# Fitting a helical minibinder to a PqqA binding protein

The site on this PqqA binding protein from Gammaproteobacteria mixes acidic side chains, hydrophobic patches and loop backbone. A binder has to cover the nonpolar surface while giving nearby charged and polar groups partners to replace the water they lose.

Target sequence: MSELLQTSGMDRTQVPRIEKHFRFQWEPAQDCYVLLYPEGMIKMNGSAGEILAVCDGERSIDDIIDLLQTKFPDAGDLADDILEFLTVAHEKRWIAVN

Starting minibinder, 84 residues: GMVLEELRKKIVYFRKKLAENPEDIEILKELRKEILANKKYAKEKDKEMNEEDKKEIREIYLTLLDVKYNVAIALEKAKKKAAQ

In silico complex, binder last:
């Protein structure tokens, strides 16, 4: 039972969402997704943007992994990559879970 | 530290090699393998790092993920072009 989870700190049944004080959007001038907040913006690299774009507060981490695995078939196994990103994003307070 | 500088140099190399060979399927496949090996290396070395270095290795994880993603996009595009 205790071995059902494979990542420290993240449970694949959790549902991530972007923190409410950010506005997530595509920024044409920067050619990337950004997180906007009152005092500035954070540019997202391509992978970060793709993952955050599906953190809608309705998809579990498992759902996100399945979705992105299907969208990027040549990326190889993405499960650990997505878990690593979400762990870091949570530490940076870009996302909340549950 | 020496591990972090090694990884940063690898990332510069990966980005340059991708930029120079965006349609070469064999090169892109090999690049994907190299990136994976370096992610595993970074993960193993993270266990030995102090808190300051862990902050830097965290950024390296995100960057390696991004390079892997960009290689995957290039590889998919190259495969579609070769199939025409």
């Amino acid at each position: 039972m205790s071995e059902l989870l494979q990542t420290s700190g993240m449970d694949r049944t959790q549902v991530p969402r972007i923190e409410k004080h950010f506005r997530f959007q595509w920024e044409p001038a920067q050619d990337c997704y950004v997180l906007l907040y009152p005092e500035g913006m954070i540019k997202m690299n391509g992978s970060a943007g793709e993952i955050l774009a599906v953190c809608d507060g309705e998809r579990s981490i498992d759902d996100i992994i399945d979705l992105l695995q299907t969208k990027f078939p040549d990326a190889g196994d993405l499960a650990d990559d997505i878990l690593e990103f979400l762990t870091v994003a949570h530490e940076k307070r870009w996302i909340a879970v549950n | 530290g020496m591990v972090l500088e090694e990884l940063r140099k690898k990332i510069v190399y990966f980005r340059k090699k991708l930029a120079e060979n965006p349609e070469d399927i064999e090169i892109l496949k090999e690049l994907r393998k190299e990136i994976l090996a370096n992610k595993k290396y970074a993960k193993e070395k993270d266990k030995e790092m102090n808190e300051e270095d862990k902050k830097e290795i965290r950024e390296i994880y995100l960057t390696l993920l991004d390079v892997k993603y960009n290689v995957a996009i290039a590889l998919e595009k190259a495969k579609k072009k070769a199939a025409q």

All structures and changes in binding described here were computed, and none was measured. Each step compared an edited binder with the best design so far, and edits were carried forward only where stated.

## Step 1: Ile73Phe

Ile73Phe was predicted to diminish binding sharply. In the binder's third helix, Ile73 had rested against the target's Phe72. The variant could not be placed reliably on the target, perhaps because a rigid ring needed more room than isoleucine.

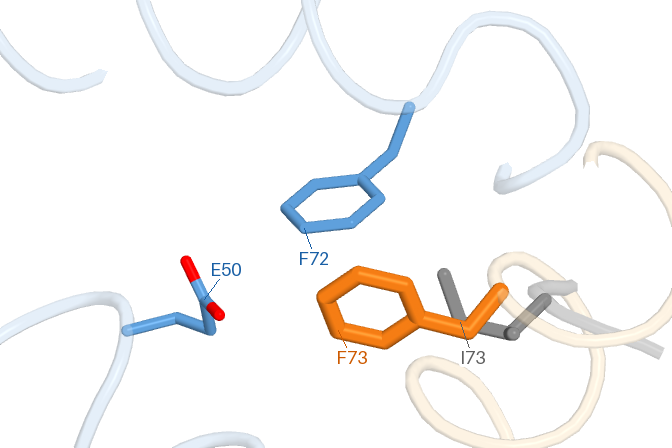
Ile73Phe beside target Glu50 and Phe72, with the old side chain in gray, the new one in orange and target residues in blue. In every panel, a dashed line is a polar contact in that particular model; some don't hold up in repeat predictions, and the text doesn't count them.

## Step 2: Leu62Tyr

Leu62Tyr gave a far poorer predicted binder. Leu62, also in helix 3, had covered the target's Phe85 and Val88. No dependable complex emerged with tyrosine, whose bulk and hydroxyl may have suited this nonpolar patch badly.

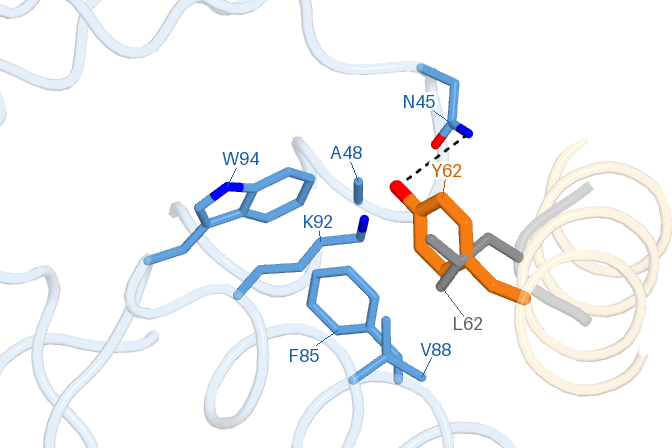
Leu62Tyr with nearby target residues, including Phe85, Val88 and Trp94.

## Step 3: Asp46Gln

With Asp46Gln the modelled interface improved, and the edit was carried forward. Neither side chain at this helix 2 position kept a steady hold on the target, so contacts did not explain the gain. Removing a negative charge may have helped against an acidic partner.

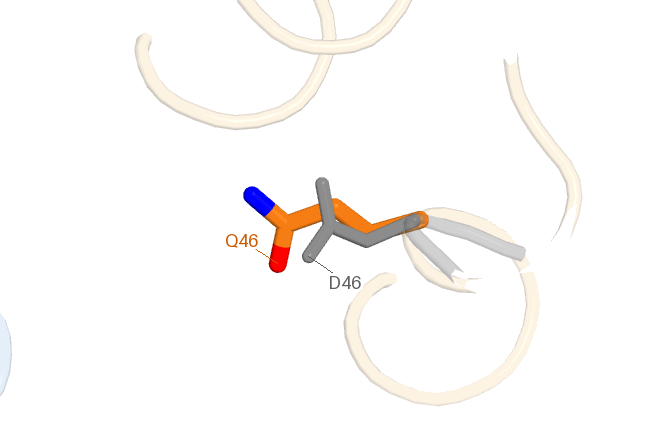
Asp46Gln, with no target residue close enough to be drawn.

## Step 4: Tyr69Phe

The modelled interface deteriorated with Tyr69Phe. From helix 3, tyrosine had lain against the target's Gly46, Ser47, Glu50 and Phe72; phenylalanine exchanged the Gly46 contact for one with Leu78. The two differ only by a hydroxyl, which probably suited these partly polar surroundings.

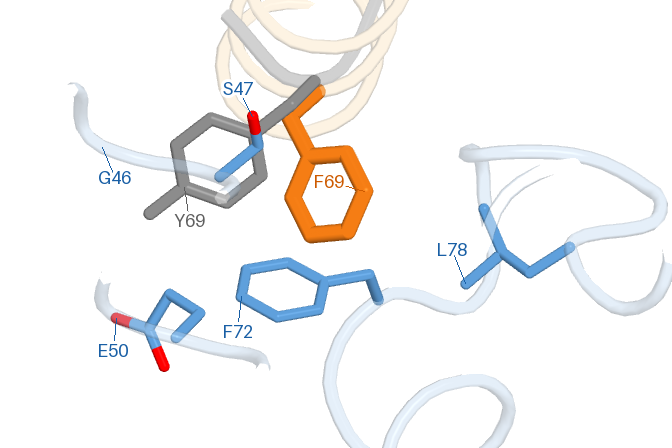
Tyr69Phe among target Gly46, Ser47, Glu50, Phe72 and Leu78.

## Step 5: Ala72Tyr

Ala72Tyr left predicted binding about the same. The larger helix 3 side chain kept alanine's contacts with target Asp74 and Ala75 and also reached Phe72. However, binder Ile73 lost that same phenylalanine, binder Arg32 and Lys68 each lost a hydrogen bond to target backbone, and binder Glu76 approached the like-charged Asp74. Gains and losses may have cancelled.

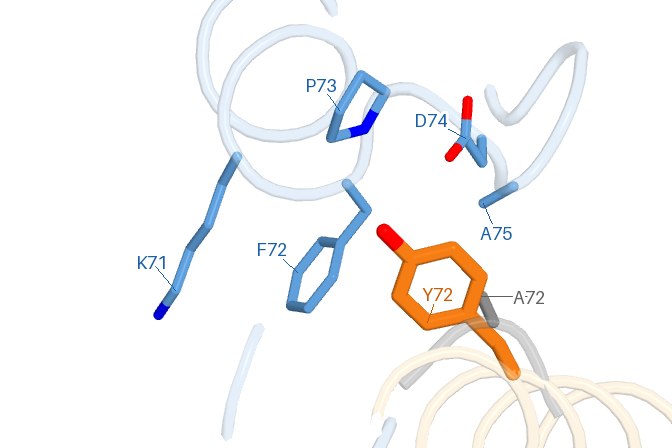
Ala72Tyr beside the target stretch from Lys71 to Ala75.

## Step 6: Lys43Tyr/Lys68Glu

Lys43Tyr/Lys68Glu was a much poorer predicted binder, with no trustworthy placement. Lys43 in helix 2 had formed a salt bridge with target Glu84. Lys68 in helix 3 had paired with target Asp81 and hydrogen-bonded to the backbone of Ala75 and Asp77. Glutamate there would be expected to repel Asp81, but this step alone could not separate the edits.

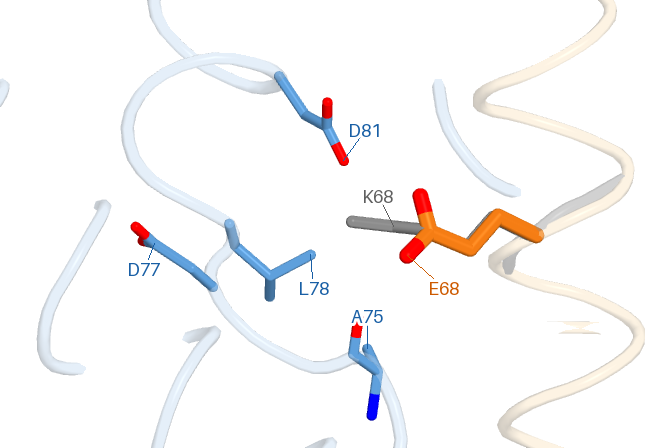
Lys68Glu, laid onto the earlier design's pose, near target Ala75, Asp77, Leu78 and Asp81.

## Step 7: Leu62Phe

Leu62Phe made the modelled interface deteriorate severely. The ring retained leucine's contacts with target Phe85 and Val88 and added Lys92, but the binder shifted, and its Lys68 lost the hydrogen bond to target Asp77. Even without a hydroxyl, an aromatic ring seemed too bulky here.

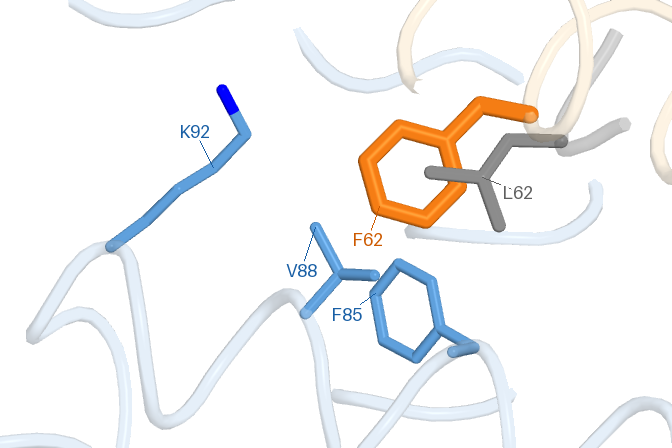
Leu62Phe against target Phe85, Val88 and Lys92.

## Step 8: Arg32Ile/Leu36Asn

Arg32Ile/Leu36Asn was predicted to boost binding, and both helix 2 edits were kept. Arg32 had hydrogen-bonded to the backbone of target Asp74, whereas isoleucine nestled against Asp74 and Ala75. Leu36 had lacked a steady partner, whereas asparagine hydrogen-bonded to the Ala75 backbone.

Nearby, binder Ala72 moved from those loop residues to target Phe72, binder Lys68 lost its bond to Asp77, and binder Glu76 neared Asp74. The pair probably fitted the loop better, though neither edit could be credited alone.

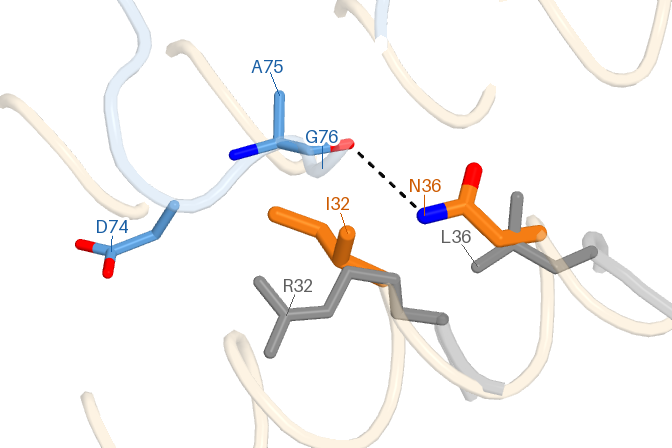
Arg32Ile/Leu36Asn beside target Asp74, Ala75 and Gly76.

## Step 9: Tyr69Arg

Tyr69Arg produced a poorer predicted binder. Arginine kept tyrosine's packing partners and replaced the hydrogen bond it now made to target Glu50 with a salt bridge. Binder Leu65 gained contact with target Ser47, but binder Asp66 lost its bond to that serine's side chain, and binder Ala72 and Ile73 lost target Phe72. The charge pair apparently did not repay the disturbance.

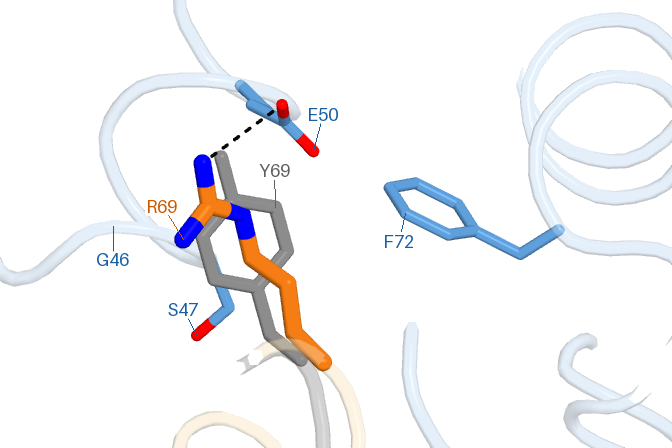
Tyr69Arg among target Gly46, Ser47, Glu50 and Phe72.

## Step 10: Lys43Tyr

On its own, Lys43Tyr made little difference to predicted binding. Lysine now only grazed target Asp80. Tyrosine and binder Gln46 both reached target Leu4, while binder Lys68 stopped packing against Ala75. This tolerance pointed to Lys68Glu as the likely problem in step 6, although the surrounding design had since changed.

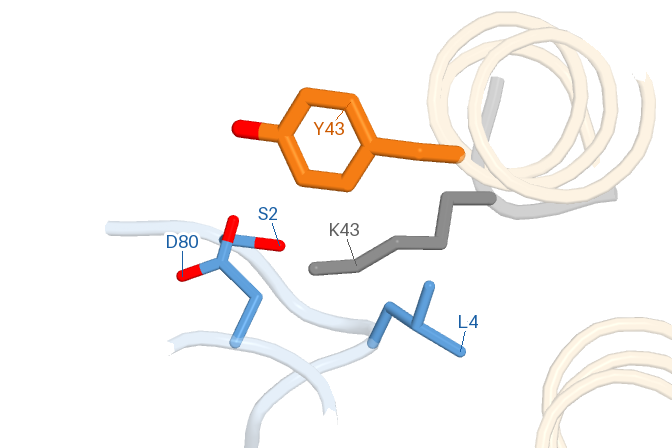
Lys43Tyr near target Ser2, Leu4 and Asp80.

## Step 11: Leu62Lys

Leu62Lys was predicted to diminish binding greatly. Leucine had by now settled against target Glu84 and Val88, but lysine found no lasting partner. Binder Arg58 lost its salt bridge to Glu84 and binder Asp66 its bond to the Ser47 backbone, although binder Glu76 reached target Pro73. Together with the aromatic variants, this suggested a need for moderate size and nonpolar character.

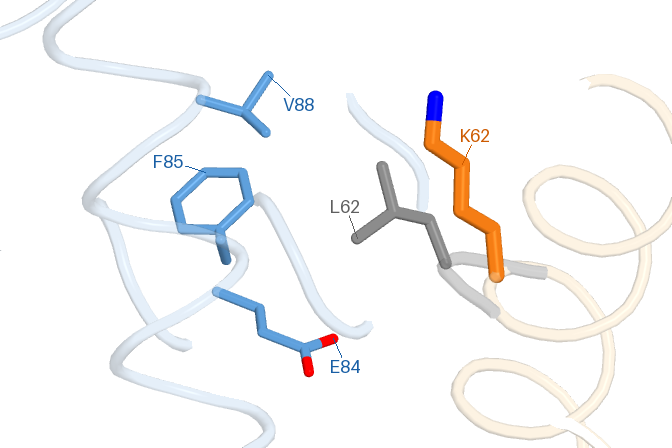
Leu62Lys near target Glu84, Phe85 and Val88.

## Step 12: Lys79Val

Predicted binding held roughly steady with Lys79Val. Late in helix 3, lysine had formed a salt bridge with target Asp74, and valine made no persistent contact. Salt bridges at an interface's rim often contribute little because water competes for both charges, which may have applied here.

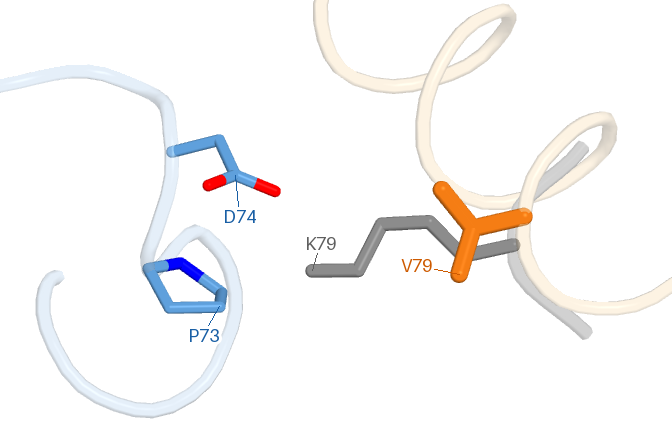
Lys79Val near target Pro73 and Asp74.

## Step 13: Glu76Phe

Glu76Phe was about an equal predicted binder. In helix 3, glutamate had touched target Phe72 while sitting close to the negative Asp74. Phenylalanine removed the like-charge pairing but made no steady contact, so relief from repulsion may have been offset by lost packing.

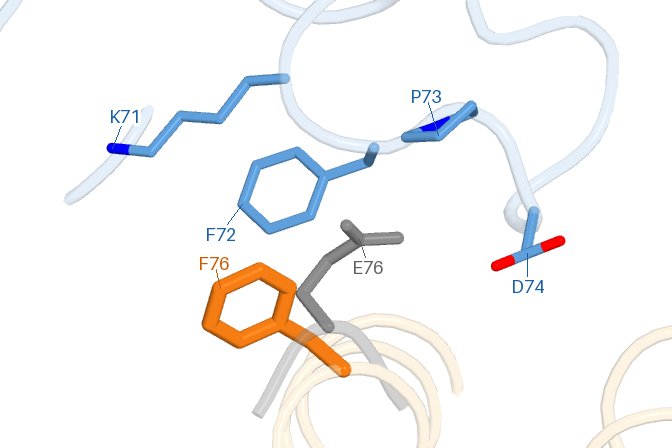
Glu76Phe beside target Lys71, Phe72, Pro73 and Asp74.

## Step 14: Asp66Gln

With Asp66Gln, the modelled interface deteriorated sharply. From helix 3, aspartate had touched target Asn45 and hydrogen-bonded to the backbone of Gly46 and Ser47 and to the serine hydroxyl. Glutamine kept only the Asn45 contact. Backbone NH groups at the start of a helix welcome a carboxylate, and the longer, neutral amide probably could not cap this one.

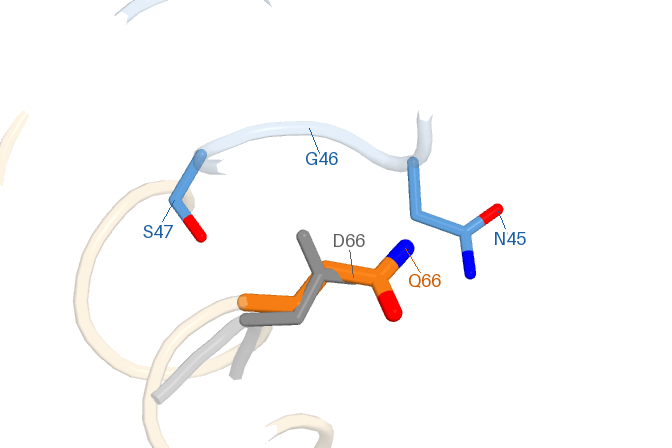
Asp66Gln beside target Asn45, Gly46 and Ser47.

## Step 15: Glu76Lys

Glu76Lys gave a better predicted binder and was carried forward. Lysine preserved the contact with target Phe72, ended the like-charge pairing with Asp74 and hydrogen-bonded to the Lys71 backbone, though binder Lys68 lost its packing against Ala75. Since phenylalanine had removed the acid without benefit, the gain plausibly depended on lysine's contacts or positive charge.

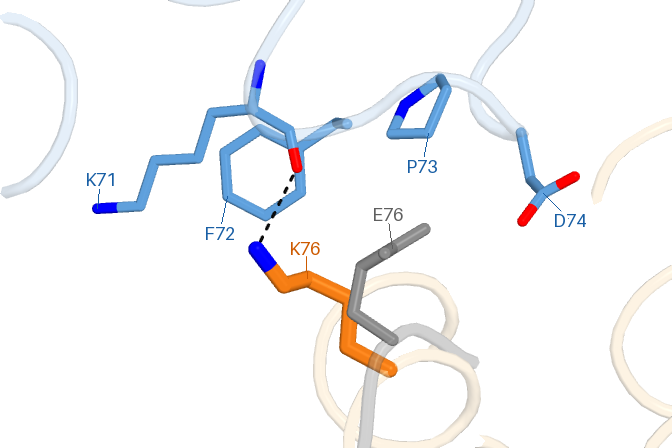
Glu76Lys beside target Lys71, Phe72, Pro73 and Asp74.

## Step 16: Leu75Lys

Leu75Lys was predicted to diminish binding by a wide margin. Both side chains at this helix 3 position lay against target Asp74, but lysine formed no salt bridge, and binder Ile32 lost its contacts with Asp74 and Ala75. Leucine may have supported the packing of both helices against the loop.

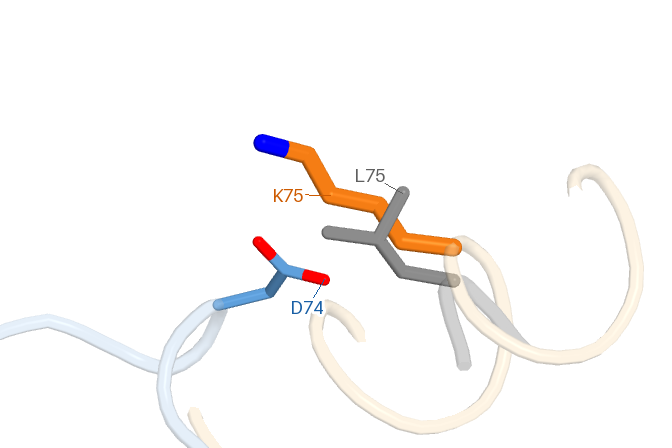
Leu75Lys next to target Asp74.

## Step 17: Arg58His

Arg58His yielded a poorer predicted binder. Arginine had extended from helix 3 to form salt bridges with target Glu84 and Glu91 while leaning on Val88. Histidine, shorter and mostly neutral, made only a hydrogen bond to Glu84 and may have fitted this surface less well.

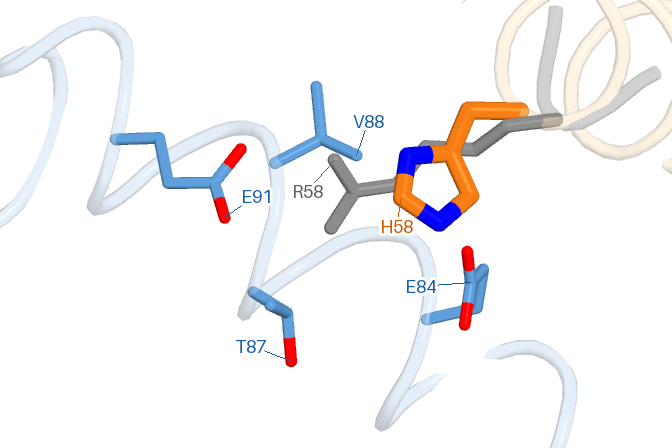
Arg58His near target Glu84, Thr87, Val88 and Glu91.

## Step 18: Lys29Met/Arg58Ser

Lys29Met/Arg58Ser left predicted binding essentially unchanged. Lys29 in helix 2 had merely brushed target Asp74, and methionine had no steady partner. Serine, like histidine, only hydrogen-bonded to target Glu84, and binder Ala72 lost target Phe72. Either methionine compensated, or the missing salt bridges were not the whole explanation for step 17.

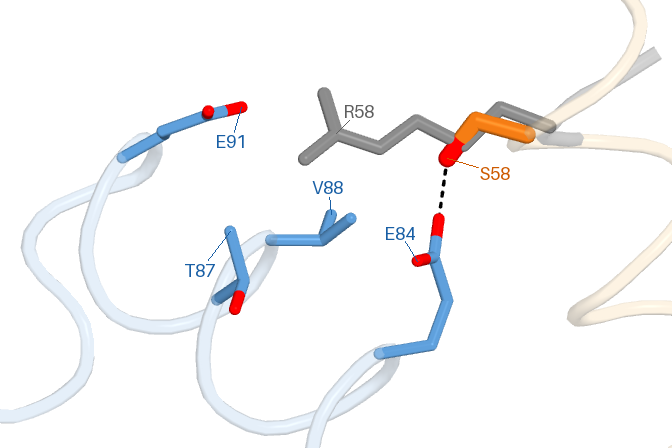
Arg58Ser near target Glu84, Thr87, Val88 and Glu91.

## The design with Arg32Ile/Leu36Asn/Asp46Gln/Glu76Lys

The best design overall was the variant from step 15, a far better predicted binder than the start, with a confidently modelled interface.

Final sequence: GMVLEELRKKIVYFRKKLAENPEDIEILKELIKEINANKKYAKEKQKEMNEEDKKEIREIYLTLLDVKYNVAIALKKAKKKAAQ

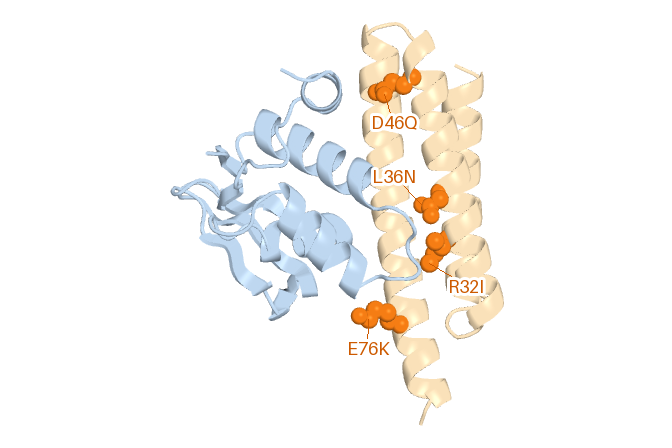
The whole final complex, with the target in pale blue, the binder in pale orange and side chains that differ from the start as orange spheres.

## What this target wants from a binder

The predictions favored an interface carried by binder helix 3: a medium-sized nonpolar leucine at 62 over target Phe85 and Val88, aspartate at 66 against Gly46 and Ser47, and tyrosine at 69 beside Glu50. They also favored aliphatic side chains at binder positions 73 and 75, and probably lysine at 68 facing target Asp81.

Around that core, they preferred binder Ile32 and Asn36 together against the target loop, glutamine over aspartate at 46, and lysine at 76. Binder positions 43, 72 and 79 tolerated the replacements tried, while at 58 arginine outperformed histidine but was not clearly essential.

The binder edits to avoid were aromatic rings at 62 or 73, lysine at 62 or 75, glutamine at 66, phenylalanine or arginine at 69, and probably an acid at 68. Even on this acidic site, the predictions did not reward positive charge that came at the expense of neighboring packing and hydrogen bonds.